Client: My target is an orphan protein from Photobacterium, or possibly one domain of it: MYIEHKHFKLPNNASEVDVFISPTGDIEVMIEGNQQVLKGDFHNLSFKKMNAGIDLIYKTRSKKSSWDIILTPQDAEMVTKMMNEADENYEIIMRDL

The starting design is a 63-residue minibinder: HKRKAKLVEAEDKDKKGRPFYVFILFFRDKKGNPMHPTATTDERGREEVKEAFEDLKREIASQ

This is the structural model for those sequences.
């Protein structure tokens, strides 16, 4: 499967999230009980160590598309692995095109 | 000469366990820029969306 999907529990409020990662370089985060989908190009993500966990930060020049979410260190590592695998899949696909 | 494109179909399940499908067509435009038009559908639309993407793939190959 080329679309990776993981379900996480957030550290501070027990909210749950679903993270989707695609070989197109796209990430989508759906927060339980929130209608808004957090999305963007995952190459614009950065990680910052915080007291409450790892802050996954998405920034754009407009800041209207900017967002962040705090994950456990374990879940942040899983998201990093998913993004790396998506990049590898993208390279495999585009190599012959 | 035939232009190459690759159609990817991914299947996943929503929170209620119902399948949904993502179609991605990877190709390069005439300038060499990567393109990946994408559509998501449920089981009812799967074959229609797949056929539309196959048609697009054939049109790219004919250019």
């Amino acid at each position: 499967m080329y679309i990776e999907h993981k379900h996480f529990k957030l550290p501070n409020n027990a909210s749950e999230v679903d993270v989707f990662i695609s070989p197109t370089g796209d990430i989508e985060v759906m927060i339980e009980g929130n209608q808004q989908v957090l999305k963007g190009d995952f190459h614009n993500l950065s990680f910052k160590k915080m007291n409450a966990g790892i802050d996954l930060i998405y920034k754009t020049r407009s800041k209207k598309s900017s967002w962040d979410i705090i994950l456990t260190p374990q879940d942040a590592e899983m998201v990093t692995k998913m993004m790396n695998e998506a990049d590898e899949n993208y390279e495999i696909i585009m190599r012959d095109l | 000469h035939k232009r190459k494109a690759k159609l990817v179909e991914a299947e996943d399940k929503d929170k209620k366990g119902r399948p949904f499908y993502v179609f991605i067509l990877f190709f390069r435009d005439k300038k060499g820029n990567p393109m990946h038009p994408t559509a998501t559908t449920d089981e009812r639309g799967r074959e229609e969306v797949k056929e539309a993407f196959e048609d697009l793939k054939r049109e790219i190959a004919s250019q």

Where do the two meet?

Consultant: Mostly along two binder strands. On the first, V8, A10 and D12 meet target Y2, I3 and H5, while K6 rests on target I93. On the second, V22 and I24 meet target I3 and T24, and F26 sits between the target's loop residues P23 and T24 and its helical I93 and M94. Binder K4, R28 and H36 add contacts nearby. All the structures and binding effects here come from calculation, not experiment.

Client: The first trial changes binder F27→W. What happens?

Consultant: It is predicted to be neutral. Either ring at this second-strand position only grazes target M94 and L97, so the extra bulk seems to find little use. The parent sequence, meaning the best design so far, stays as it is.

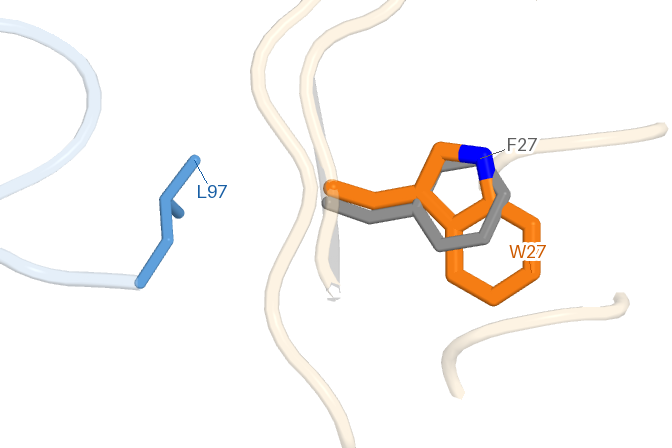
Binder F27→W beside target L97, with the old side chain gray, the new one orange and the target blue. Only one of the repeated predictions is pictured each time, with dashes for its possible hydrogen bonds; the text follows the consensus of the predictions, so the two can differ.

Client: What about D12→L together with F27→W?

Consultant: The calculation has no real preference, so neither change is kept. Binder L12 gives up the aspartate's hydrogen bond to target H5 and lies against target I3 and F20, while W27 remains peripheral. The gains and losses may offset each other.

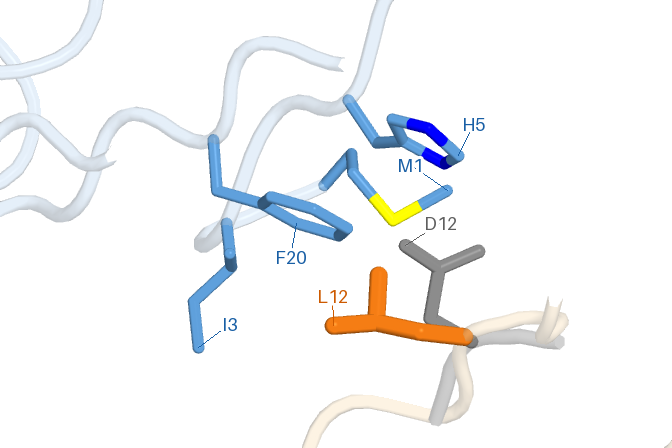
Binder D12→L with target M1, I3, H5 and F20.

Client: And A10→K with I24→H, one on each strand?

Consultant: That pair is expected to hurt. Binder K10 adds target M1 to its contact with I3, and H24 touches target I3 as well as T24, but binder K6 loses target I93. Charged or polar groups may sit poorly around the hydrophobic I3, though the trial cannot separate the two changes.

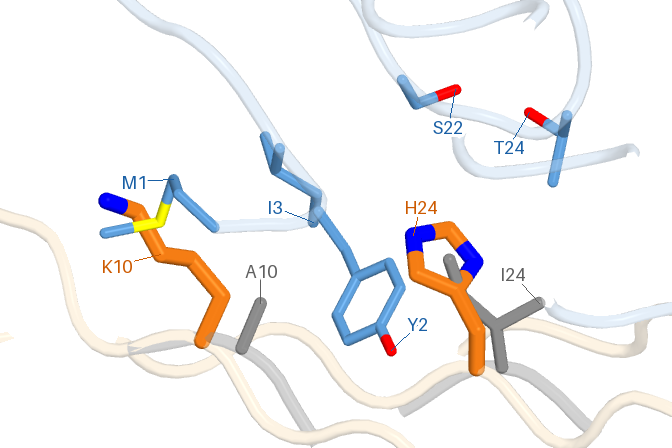
Binder A10→K and I24→H among target M1, Y2, I3, S22 and T24.

Client: How do K4→Y and E11→W fare?

Consultant: The modelled interface deteriorates sharply. In the parent sequence, loop residue K4 leans on target L97 and first-strand E11 just brushes target M1. With both aromatics, the binder cannot be placed reliably, so there are no new contacts to explain the loss.

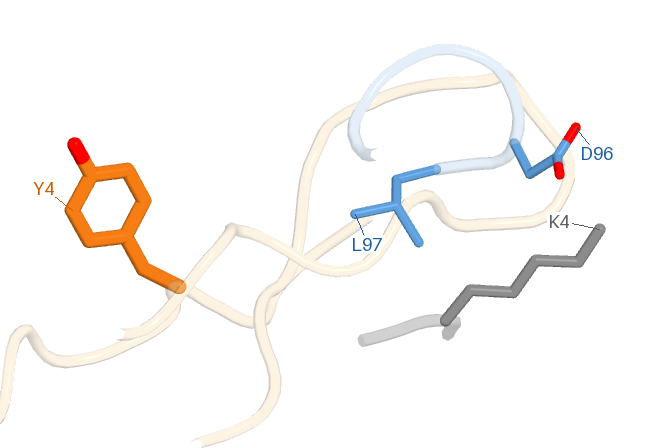
Binder K4→Y, laid onto the earlier design's pose, near target D96 and L97.

Client: Suppose the changes are A10→S and K15→Q.

Consultant: Together they are predicted to be beneficial, and both enter the parent sequence. Binder S10 stays against target I3, adding a hydroxyl with little bulk. In a binder loop, K15 lightly touches target D18 and E32, whereas Q15 also skims M30, I31 and G33. A neutral amide that can donate and accept hydrogen bonds may suit that patch, but either change could be responsible.

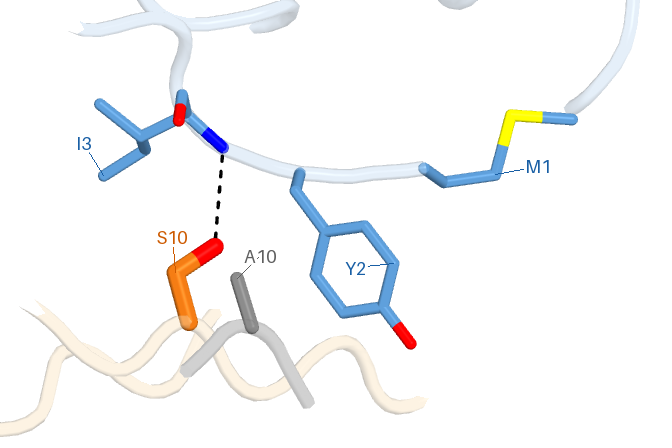
Binder A10→S beside target M1, Y2 and I3.

Client: From that parent sequence, what does F26→H do?

Consultant: It is expected to give a much weaker binder. Binder F26 nestles among target P23, T24, Y90, I93 and M94, and histidine retains only I93. The smaller, more polar ring apparently cannot fill this largely hydrophobic pocket, so F26 stays.

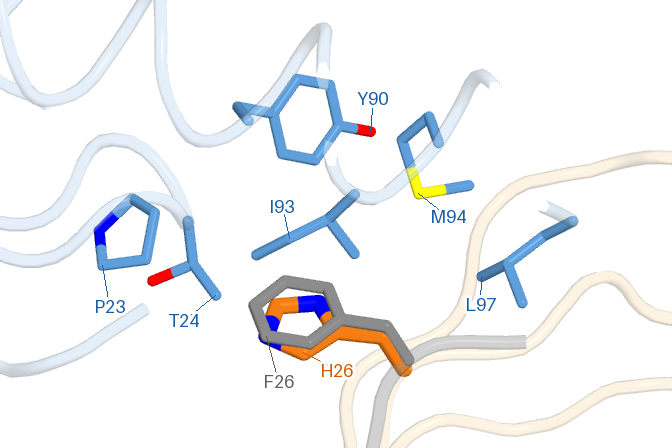
Binder F26→H with target P23, T24, Y90, I93, M94 and L97.

Client: What about D12→H and K13→Y on the first strand?

Consultant: They are disfavored by the calculation. Binder H12 trades the hydrogen bond to target H5 for contact with target I3 and F20, while Y13, like the lysine, hardly reaches H5. Binder K6 also picks up target Y2, and Q15 picks up target E32. The lost bond may matter, but the contacts give no clear explanation.

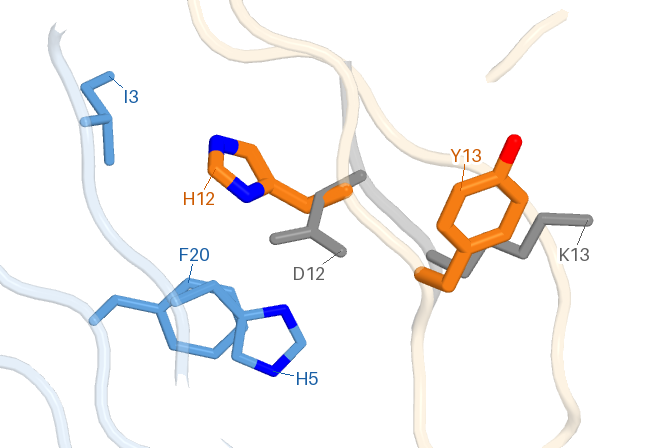
Binder D12→H and K13→Y near target I3, H5 and F20.

Client: And V8→W, on the same strand?

Consultant: The change is predicted to be deleterious. Tryptophan keeps the valine's contact with target Y2 and extends to target I93. Reaching more residues need not mean a better fit, and the large ring may crowd a space that suits valine.

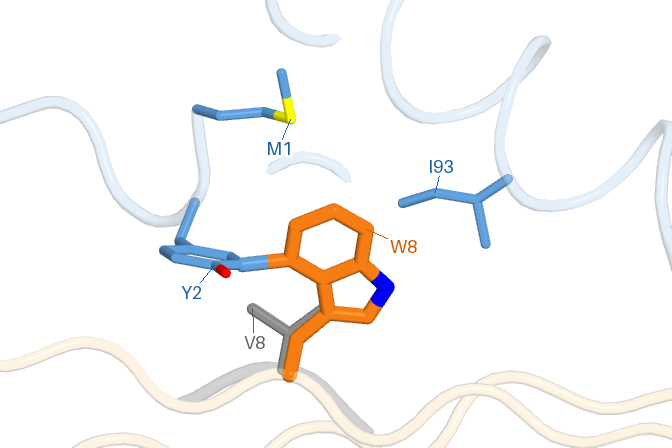
Binder V8→W with target M1, Y2 and I93.

Client: What comes of K4→T?

Consultant: The modelled interface is essentially unchanged, and K4 stays. In the current parent sequence this loop residue only skirts target D96 and L97, and threonine does the same. The lysine's charge therefore seems to contribute little, despite the acidic neighbor.

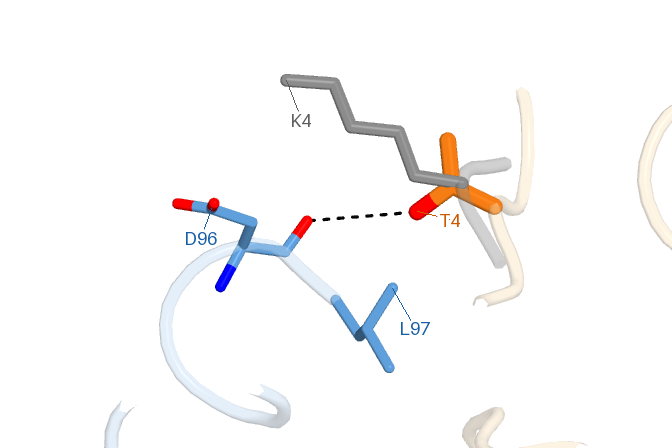
Binder K4→T next to target D96 and L97.

Client: How about returning S10→A while making Q15→L?

Consultant: That is expected to hurt. Binder A10 touches target I3 just as serine does, while L15 settles against target D18 in place of glutamine's broad, light contact. A hydrocarbon side chain cannot hydrogen-bond to that carboxylate, which is a plausible cost, although losing the serine hydroxyl could also count.

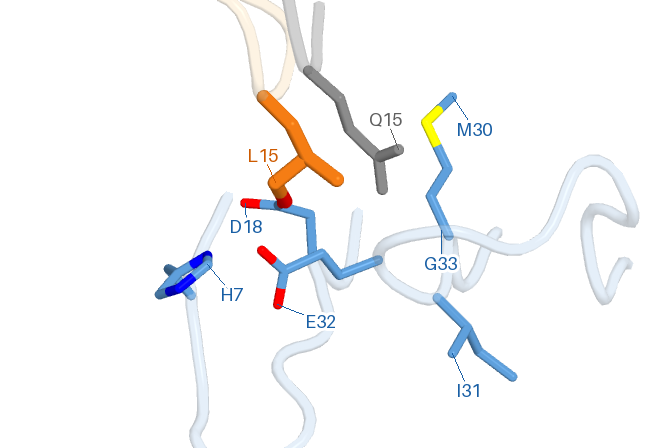
Binder Q15→L with target H7, D18, M30, I31, E32 and G33.

Client: What if S10→D is paired with F26→L?

Consultant: The modelled interface deteriorates. Binder D10 keeps target I3, adds M1 and hydrogen-bonds to the backbone of Y2 and I3, and binder H36 gains a hydrogen bond to target Y90. However, L26 holds only target Y90, I93 and M94, letting go of P23 and T24. That loss, or the cost of partly burying a charge, may outweigh the new bonds.

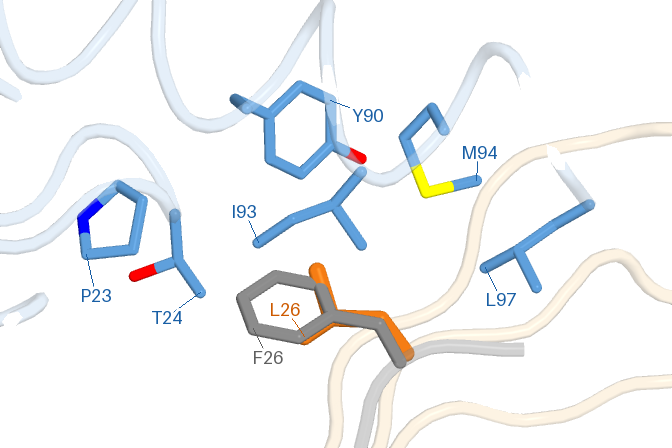
Binder F26→L among target P23, T24, Y90, I93, M94 and L97.

Client: And K6→R with S10→V?

Consultant: The calculation disfavors the pair. Binder K6 rests on target I93, presumably through its hydrocarbon stem, whereas R6 only brushes I93 and L97. Binder V10 keeps target I3 and adds Y2. This trial alone cannot say which change carries the cost.

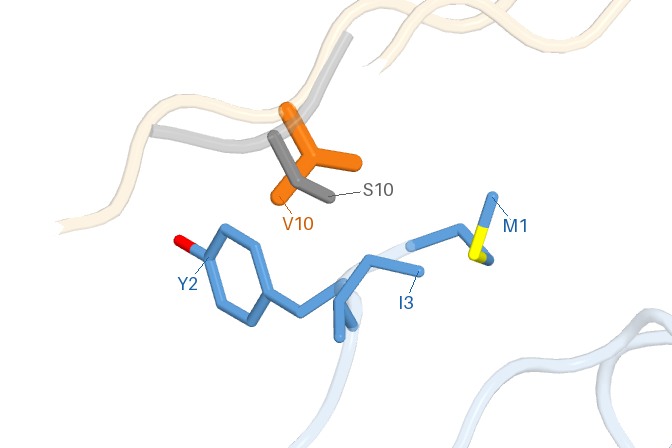
Binder S10→V beside target M1, Y2 and I3.

Client: What does K6→R do alongside F27→W?

Consultant: This combination is predicted to be strongly deleterious. Binder R6 again loosens the contact with target I93, and W27 remains at the fringe of target M94 and L97. Since F27→W is neutral in the starting design, suspicion falls on arginine, though the two changes may interact.

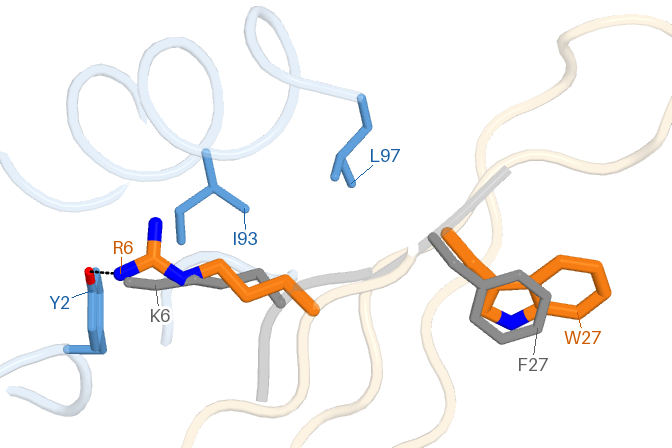
Binder K6→R and F27→W with target Y2, I93 and L97.

Client: And S10→V by itself?

Consultant: It is expected to make a weaker binder, so S10 stays. Valine still contacts target I3 and here adds M1, but it lacks the hydroxyl and branches close to the backbone. I infer that a small polar side chain fits better. This change could also explain at least some of the loss when it accompanies K6→R.

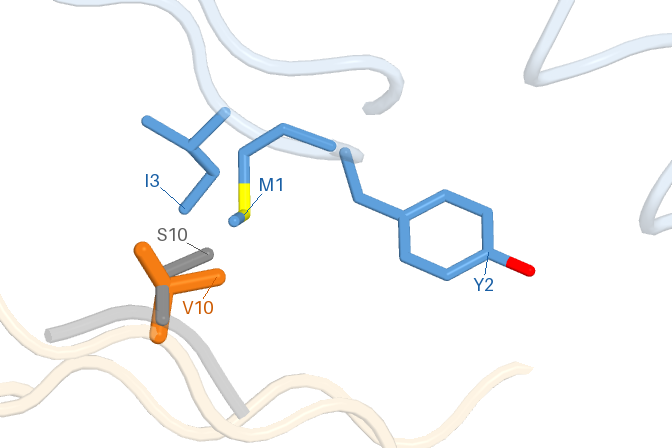
Binder S10→V with target M1, Y2 and I3.

Client: What happens with the binder's F20→V?

Consultant: The change is disfavored by the calculation. Binder F20, on the second strand, lies against the target's own F20, while valine finds no lasting partner. Binder D12 gains contact with target F20 and Q15 with target M30, but these apparently do not replace the pairing of aromatic rings.

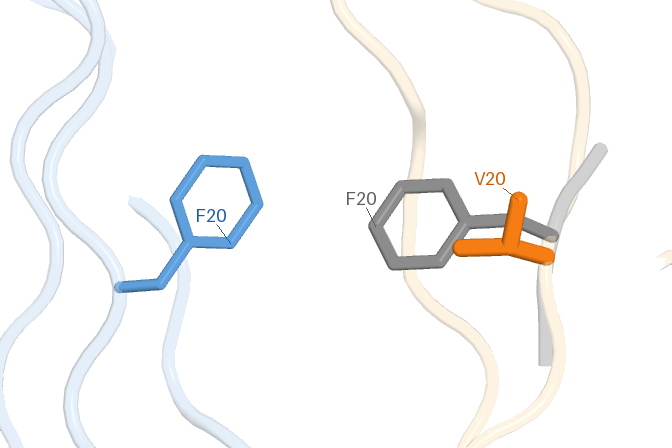
Binder F20→V opposite target F20.

Client: How does D12→L fare alone in this parent sequence?

Consultant: The modelled interface improves, and the change is kept. Leucine gives up the hydrogen bond to target H5 and lies against target I3 and F20, probably a good match for those hydrophobic side chains. The same change is neutral when paired with F27→W in the starting design, so its value seems to depend on the surrounding sequence. The contacts do not reveal why.

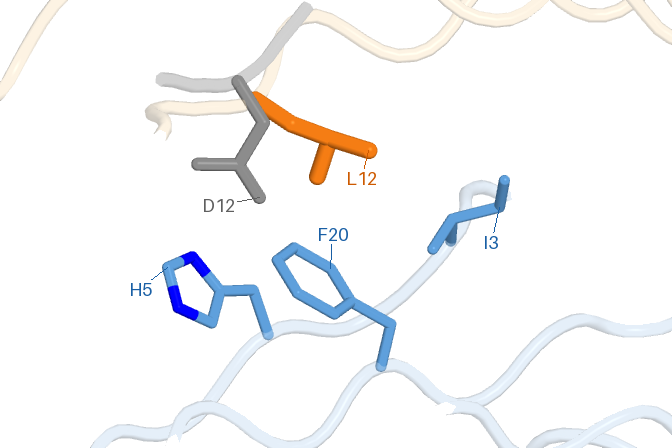
Binder D12→L beside target I3, H5 and F20.

Client: Which design comes out best overall?

Consultant: The one carrying A10→S, D12→L and K15→Q, which is expected to be a much stronger binder than the start: HKRKAKLVESELKDQKGRPFYVFILFFRDKKGNPMHPTATTDERGREEVKEAFEDLKREIASQ

In its confidently modelled interface, binder S10 hydrogen-bonds to the backbone of target I3. Binder Q15 hydrogen-bonds to target D18 and the backbone of M30, and binder L12 and F20 both rest on target F20.

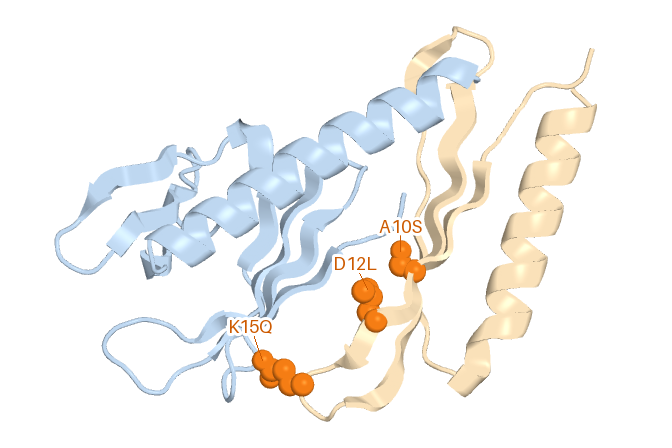
The whole final complex, with the target pale blue, the binder pale orange and the changed side chains S10, L12 and Q15 as orange spheres.

Client: So what does this target want from a binder?

Consultant: The predictions favor covering two hydrophobic patches. One takes phenylalanine at binder position 26, spanning target P23, T24, Y90, I93 and M94, with binder K6 against I93. The other, target I3 and F20, takes leucine at binder position 12 and an aromatic ring at 20. Binder V22, I24, R28 and H36 also make contacts, though no trial isolates their contributions.

Around those patches, the calculation favors a compact valine at binder position 8, a small serine at 10 beside the target's backbone, and, alongside that serine, glutamine at 15 facing target D18. Binder positions 4 and 27 appear to offer little when changed alone.

The predictions argue against histidine at 26, tryptophan at 8 and valine at 10 or 20. They also disfavor the pairs containing K6→R and, strongly, K4→Y with E11→W. Several disfavored variants gain contacts or even hydrogen bonds, so the predictions favor matching each side chain's size and polarity to its patch over simply reaching more of the target.